Substitutions in an antibody Fv against Shewanella FliT

The surface this antibody Fv covers on the flagellar protein FliT from Shewanella is mostly helical, with a little loop at its edges. Leucines, isoleucines and aromatic rings lie among glutamines and side chains of both charges. All structures here are models of the complex, and the binding outcomes are predicted from them rather than measured.

Target sequence: MKQLSEKNLQIEELLKNIDNTPSENESSDELVSNLLVLIGERQILLDNLKFEDEETERKMLEQQISIGKVFEQKVIALQKHIQSLLQARKKNQRQINVYQSIDSNK

Starting Fv: VH: QITLKESGPTLVKPTQTLTLTCTFSGFSLSYSRVVASWIRQPPGKALEWLASIDFFDDKYNNPSLKSRLTVTKDTSKNQVVLTMTNMDPVDTATYYCARIRLFLGGISGFDVWGQGTLVTVSS VL: DIQMTQSPSSLSTSVGDRVTITCRASQGISYSLAWYQQKPGKAPKLLIYAAAFLHSGVASRFSGSGSGTDFTFTISSLQPEDVATYFCQQYYNNVWTFGQGTKLEIK

Computed backbone of the complex, before any changes:
Amino acid sequence: MKQLSEKNLQIEELLKNIDNTPSENESSDELVSNLLVLIGERQILLDNLKFEDEETERKMLEQQISIGKVFEQKVIALQKHIQSLLQARKKNQRQINVYQSIDSNK
Amino acid sequence: QITLKESGPTLVKPTQTLTLTCTFSGFSLSYSRVVASWIRQPPGKALEWLASIDFFDDKYNNPSLKSRLTVTKDTSKNQVVLTMTNMDPVDTATYYCARIRLFLGGISGFDVWGQGTLVTVSS
Amino acid sequence: DIQMTQSPSSLSTSVGDRVTITCRASQGISYSLAWYQQKPGKAPKLLIYAAAFLHSGVASRFSGSGSGTDFTFTISSLQPEDVATYFCQQYYNNVWTFGQGTKLEIK
């Protein structure tokens, strides 16, 4: 639980840094890449959590699902913004496969 | 390799009860946080979700069919079982089991499907 | 009950064309939408979830967008192996509903 709470804070701080970085800035791609890494690490921590009883497990997982929905919404908003910039510049369009690297590790 | 396999009768008479079993291989229902589900598809028609059982053993049935459906989970056999009462020829379909795993925002799509089993309901 | 309406119900187009399929929910479902590909005699294959995220191993020519009630699925350049029926599916609540499907064929 402590490691997961720390990871959630890291993700929240990174999302704030992304919000403060112009999307046309090339450092935005690195910030998004780092976000995908942190999300993957969060998922591993979540998958490995053990609970002594079902009531505690339900409560804690429901809390983590709620937090995860917020992160997911922010990631979706970032994907649309990046797509718009790539289309405007006629570069190769790249879908952000934010969950693809996570799934490949399972 | 994660796989799901449906088993049960392929021919059922009207009014009989259908029982289908989904056997999970390559992961454990005891340790994995998944939603196991049954979905059917009449030949040439749309997919219809039937029933689900989640990792808290909460059960969800399609409201249009809920009185006919029972879903149970046997983690010792790594199986999920669907029971559907009062079968009718309109229930002829391919029956799939599928799963959703817990992820970022809770649930996602059905990422692993069984091959499906055709169940024919006729006299 | 949340109804999902796909358009068109069928589509015939040429290799290399851009394909667009739409899905509309009868009420707001946020981003809780998945897209599936189904080839004849096969189980559905998950392509996209959360409206826009490609599932692992899915080709980059597939994409999705939208939120709320209106969703779009796109194949940027149709390939022969993309002949299939495509379904959307909402997972916003615990009553999972599918669109009626869009049958995609090559001229």

H: marks the binder's heavy chain and L: its light chain, while residues without a prefix belong to FliT. Numbering runs sequentially along each chain and follows no antibody scheme. Each mutant is made from, and compared with, the best design so far, called the template.

1. The L:S32→D mutant seems, in the model, to bind FliT more strongly than the starting template. The serine in CDR-L1 has no steady partner, whereas aspartate forms a salt bridge with K69. That pairing plausibly outweighs the cost of sitting near the like charge of E72. Elsewhere, H:F56 gains packing against E54, and L:A50 and L:F53 against E72. The substitution is carried forward.

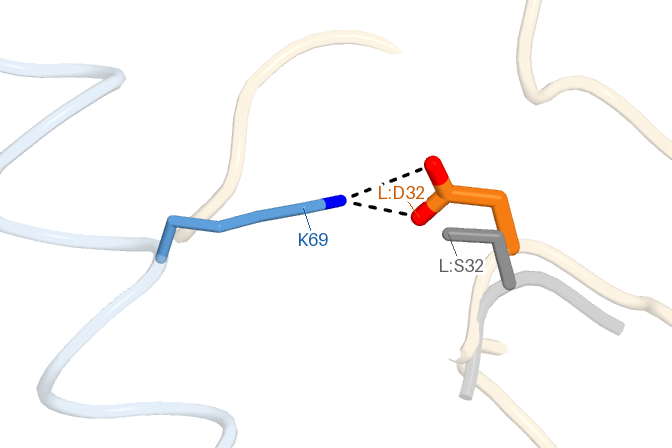
L:S32→D is shown beside K69, with the old side chain gray, the new one orange and target residues blue. The close-ups each come from a single predicted structure, whose polar contacts are dashed; the description keeps to bonds found in a majority of the models.

2. For H:F56→E, predicted affinity is far lower than the template's. The phenylalanine in CDR-H2 lies against E54, E57, R58 and L61, and with glutamate the model cannot place the binder reliably. A ring can cover both the leucine and the carbon stems of the charged residues. Glutamate likely gives up that packing while bringing a negative charge toward two others.

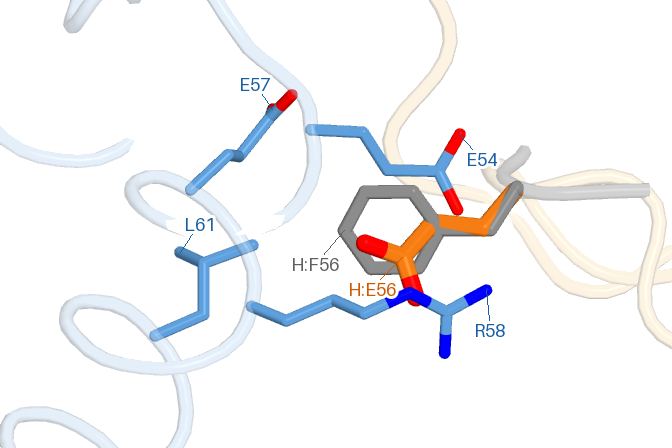
H:F56→E is shown with E54, E57, R58 and L61.

3. Together, H:G105→E and L:L54→V are expected to impair binding severely. The CDR-H3 glycine only brushes I65, G68, K69 and E72, the CDR-L2 leucine grazes Y99, and neither replacement holds a contact. The binder shifts, losing the H:R101 salt bridge to D103, the H:L102 backbone hydrogen bond to Q43 and the packing of L:Y49 against Y99. New contacts from H:F103 to L46 and from L:S30 to Q73 apparently do not compensate. Crowding or repulsion at the glutamate is plausible, but the two effects cannot be separated.

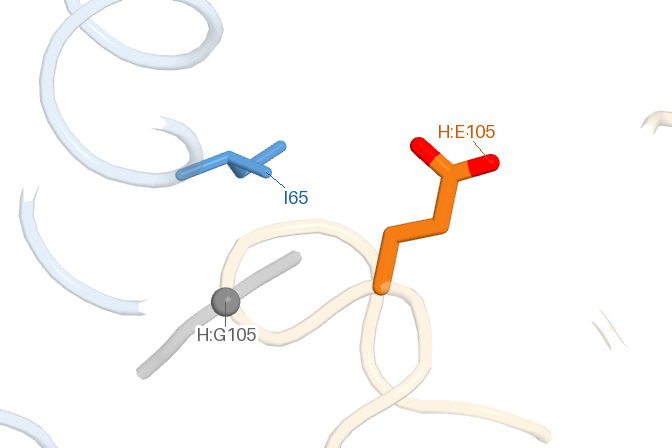
H:G105→E is shown near I65.

4. The predicted binding outcome for L:S56→N, set against the template, is a wash. This CDR-L2 serine rests against D103, while asparagine just reaches Q100. The salt bridge from H:R101 to D103 also disappears, which suggests that contacts with this end of FliT contribute little. The template keeps its serine.

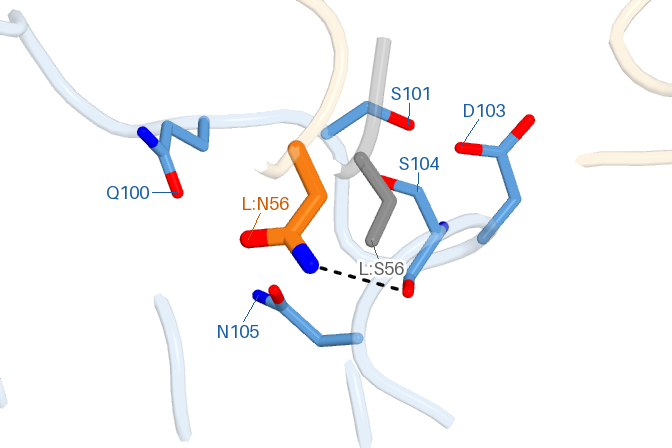
L:S56→N is shown with Q100, S101, D103, S104 and N105.

5. The H:L29→G mutant appears in the prediction to bind much less strongly than the template. This CDR-H1 leucine has no lasting contact with FliT, yet the mutant has no dependable docked position, so direct contacts do not explain the result. The leucine may brace the loop carrying H:R33, which pairs with E57 and hydrogen bonds to the backbone of L46 and L49.

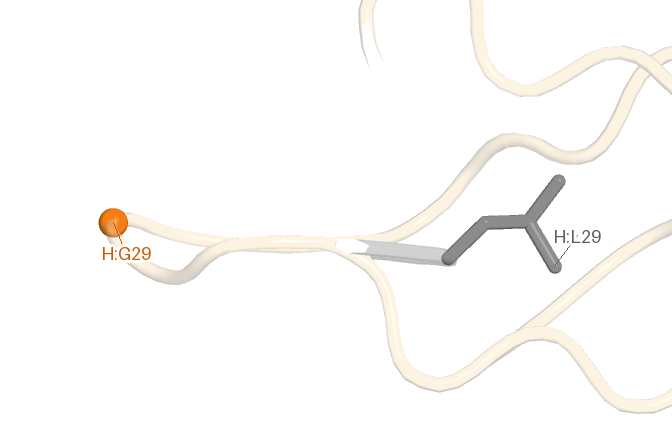
H:L29→G is shown, with no target residue close enough to draw.

6. With L:L54→Y, computed affinity is similar to the template's. Leucine skims Y99, and tyrosine skims both Y99 and Q79, so the larger ring seems to find little to bury itself against. L:D32 also ceases to sit close to E72, with no evident benefit. The leucine stays.

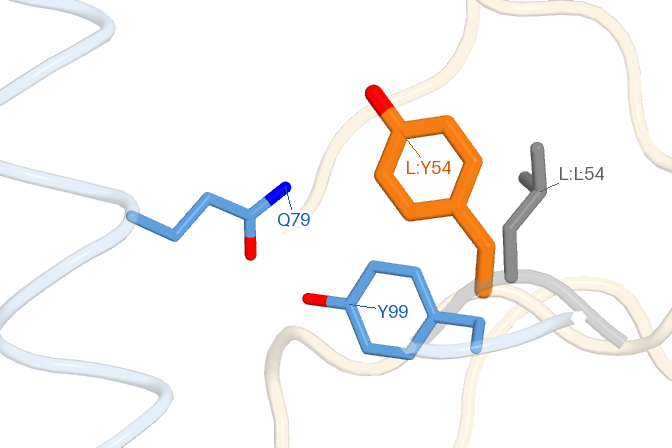
L:L54→Y is shown with Q79 and Y99.

7. H:G106→D probably weakens binding a great deal, according to the model. The glycine in CDR-H3 makes only glancing contact with I65, and the aspartate mutant yields no trustworthy complex. Glycine fits tight spaces and adopts backbone angles that other residues resist, and either property could matter here. A negative charge near E72 may add to the cost.

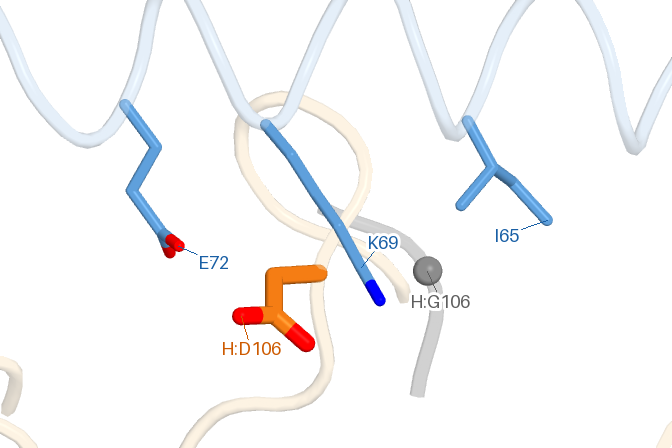
H:G106→D is shown with I65, K69 and E72.

8. Compared with the template, L:F53→L comes out as a gain in predicted binding. Phenylalanine in CDR-L2 spreads across E72, V75, I76, V98 and Y99, whereas leucine settles against I76. Meanwhile, the backbone of H:G105 gains a hydrogen bond to K69. The smaller hydrophobic side chain may let the neighboring loops seat better, so touching more residues need not mean a better fit. This mutant becomes the template.

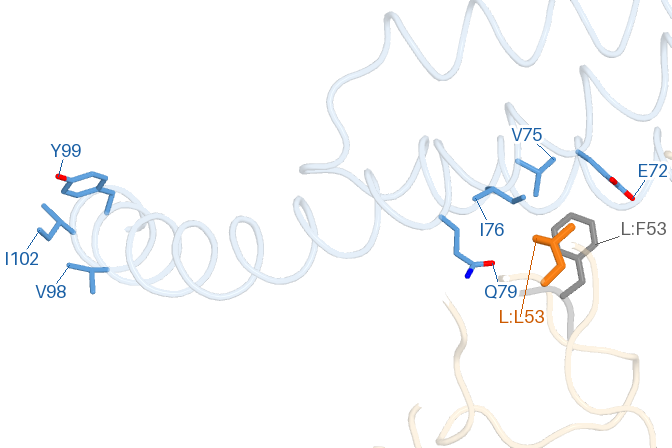
L:F53→L is shown with E72, V75, I76, Q79, V98, Y99 and I102.

9. The double mutant H:F56→K with H:R101→H looks far weaker than the template in predicted binding. It removes the ring lying over E54, E57, R58 and L61, along with a CDR-H3 arginine that lightly touches Q43 and D47, and no convincing arrangement emerges. Loss of the ring would fit mutant 2, although the histidine could share the blame.

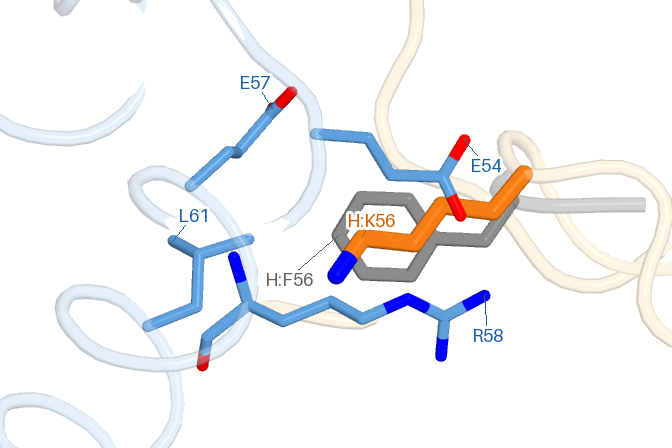
H:F56→K is shown with E54, E57, R58 and L61.

10. For H:D58→Q plus H:G106→M, modelled affinity falls far below the template's. The CDR-H2 aspartate forms a salt bridge with the target's R58, which neutral glutamine cannot reproduce, and methionine adds bulk where glycine just meets I65. The binder's position becomes uncertain, and either substitution could be responsible.

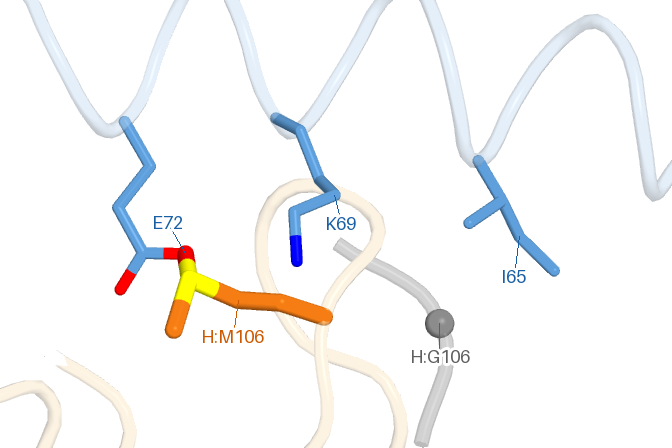
H:G106→M is shown with I65, K69 and E72.

11. Combining H:L104→W and H:G106→L is predicted to hurt binding badly. The original CDR-H3 leucine lies against G68, F71 and E72, with its backbone hydrogen bonded to Q43. Tryptophan reaches I39, F71, E72, V75, Y99 and I102 and adds a backbone bond to R42, while the new H:L106 contacts I65, G68, K69 and E72. However, H:L102 leaves I65 and H:G105 loses its bond to K69. The added bulk may disturb how the loop sits, though this pair does not show which residue is at fault.

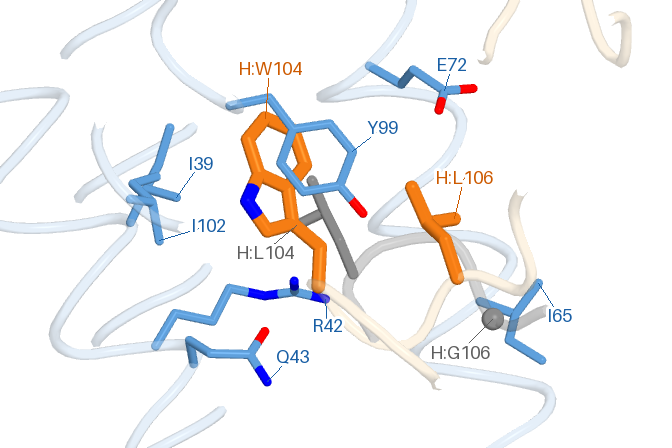
H:L104→W and H:G106→L are shown with I39, R42, Q43, I65, E72, Y99 and I102.

12. The computed binding outcome for H:F56→N is a large loss relative to the template. With asparagine replacing the ring over E54, E57, R58 and L61, the model again finds no reliable binding mode. Since asparagine is neutral, charge repulsion alone cannot account for the results at this position. The likelier common cause is the loss of a broad nonpolar face.

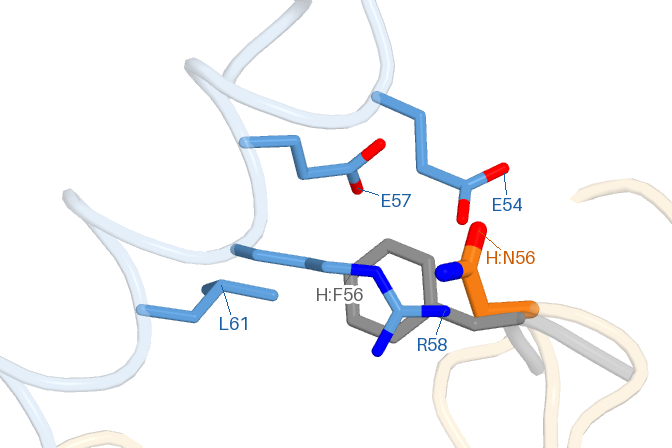
H:F56→N is shown with E54, E57, R58 and L61.

13. It seems from the model that H:G106→I binds much more weakly than the template. Isoleucine trades glycine's faint touch on I65 for packing against E72, while H:L104 loses its hold on G68, F71 and E72. A hydrophobic residue thus fares poorly here, as aspartate does, which points to a need for glycine's small size or backbone freedom.

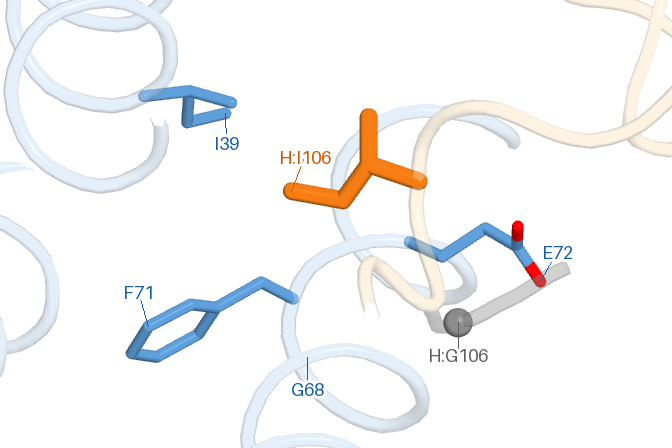
H:G106→I is shown with I39, G68, F71 and E72.

14. With H:L104→Y, expected affinity stays about level with the template's. Leucine's packing against G68, F71 and E72 goes, and the backbone hydrogen bond moves from Q43 to R42. H:G105 loses its bond to K69, but H:R101 gains a salt bridge with D47. These changes may roughly cancel, and the template is unchanged.

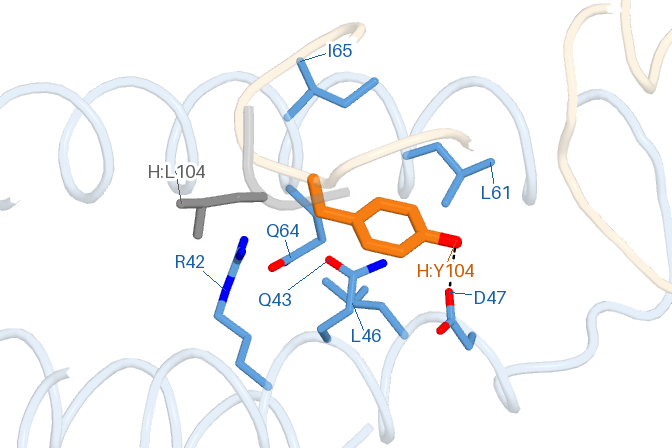
H:L104→Y is shown with R42, Q43, L46, D47, L61, Q64 and I65.

15. H:R101→K together with L:L53→H is predicted to impair binding sharply. Lysine turns arginine's light contact with D47 into a salt bridge, and histidine exchanges leucine's packing against I76 for a hydrogen bond to E72. The binder moves, H:G105 replaces H:L102 as a backbone partner of Q43, and H:L104 leaves G68 and F71. The new polar contacts apparently fail to make up for the altered fit, but neither substitution is tested alone.

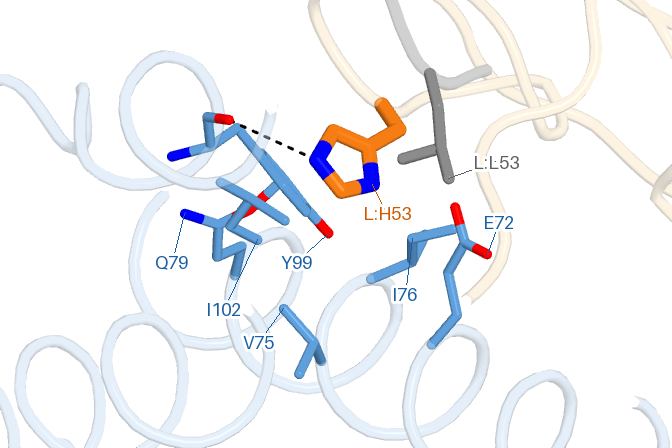
L:L53→H is shown with E72, V75, I76, Q79, Y99 and I102.

16. Against the template, H:A36→V is a draw in predicted binding. Neither alanine nor valine at this CDR-H1 position makes steady contact with FliT, and the Fv seems to accommodate the extra bulk. The substitution is not carried forward.

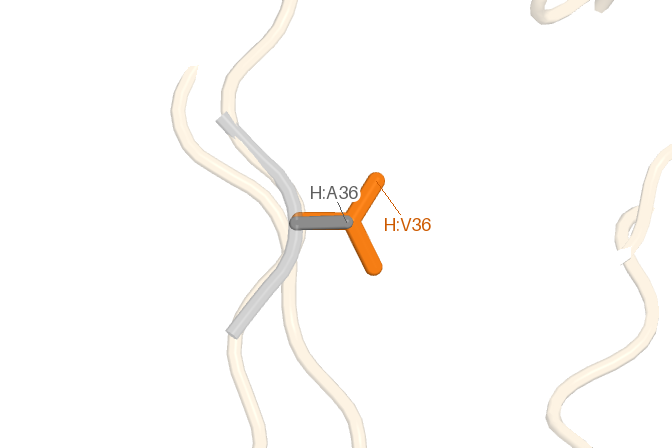
H:A36→V is shown, with no target residue near enough to draw.

17. The H:L104→T mutant is modelled to bind about as strongly as the template. Threonine gives up the packing against G68, F71 and E72, but keeps the backbone hydrogen bond to Q43 and adds another through its hydroxyl. The binder shifts, bringing H:R101 into a salt bridge with D47 and L:L53 against E72. These contacts may stand in for the lost packing. The template retains leucine.

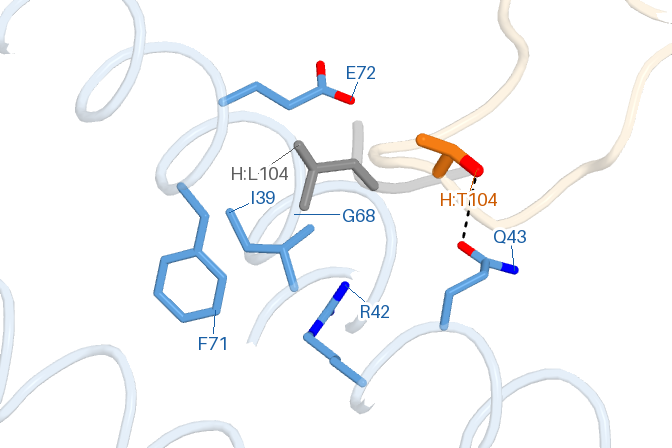
H:L104→T is shown with I39, R42, Q43, G68, F71 and E72.

18. For H:I100→A with L:W96→R, predicted affinity is higher than the template's. These positions, in CDR-H3 and CDR-L3 respectively, have no steady contact with FliT before or after, so the contacts offer no explanation. An indirect effect on loop shape or on pairing of the two chains is possible, and neither substitution can be credited alone. Both are carried forward.

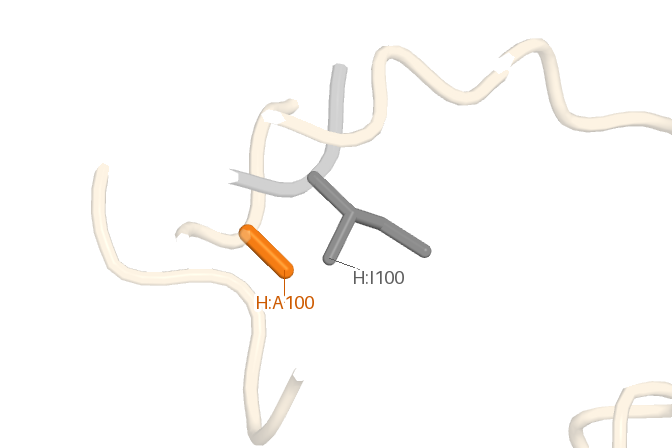
H:I100→A is shown, with no target residue within drawing range.

The best design overall is mutant 18, which carries L:S32→D, L:F53→L, H:I100→A and L:W96→R and is predicted to bind far better than the starting Fv.

Final Fv: VH: QITLKESGPTLVKPTQTLTLTCTFSGFSLSYSRVVASWIRQPPGKALEWLASIDFFDDKYNNPSLKSRLTVTKDTSKNQVVLTMTNMDPVDTATYYCARARLFLGGISGFDVWGQGTLVTVSS VL: DIQMTQSPSSLSTSVGDRVTITCRASQGISYDLAWYQQKPGKAPKLLIYAAALLHSGVASRFSGSGSGTDFTFTISSLQPEDVATYFCQQYYNNVRTFGQGTKLEIK

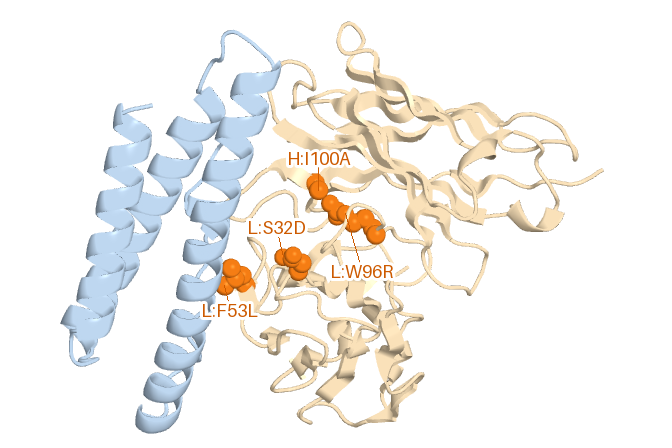
The whole final complex is shown with FliT pale blue, the binder pale orange and the side chains that differ from the start as orange spheres.

On the heavy chain, the predictions favor a broad hydrophobic side chain at H:56, with phenylalanine covering L61 and its charged neighbors. The modelled interface flanks it with salt bridges from H:R33 to E57 and from H:D58 to R58, though neither is tested in isolation. CDR-H3 supplies backbone hydrogen bonds to Q43 and K69, with H:L102 against L61 and I65 and H:F103 against V98 and I102. Glycine is strongly preferred at H:106 and is the cautious choice at H:105, while H:104 accepts leucine, tyrosine or threonine.

On the light chain, the predictions favor an acidic residue at L:32 to meet K69 and a medium-sized aliphatic residue at L:53 against V75 and I76. They also favor the combination of H:A100 and L:R96 behind the interface. They argue against polar or charged replacements for H:F56, added side chains at H:106 and glycine in place of H:L29. Extra contacts alone are a poor guide on this surface, particularly when they come from making CDR-H3 bulkier.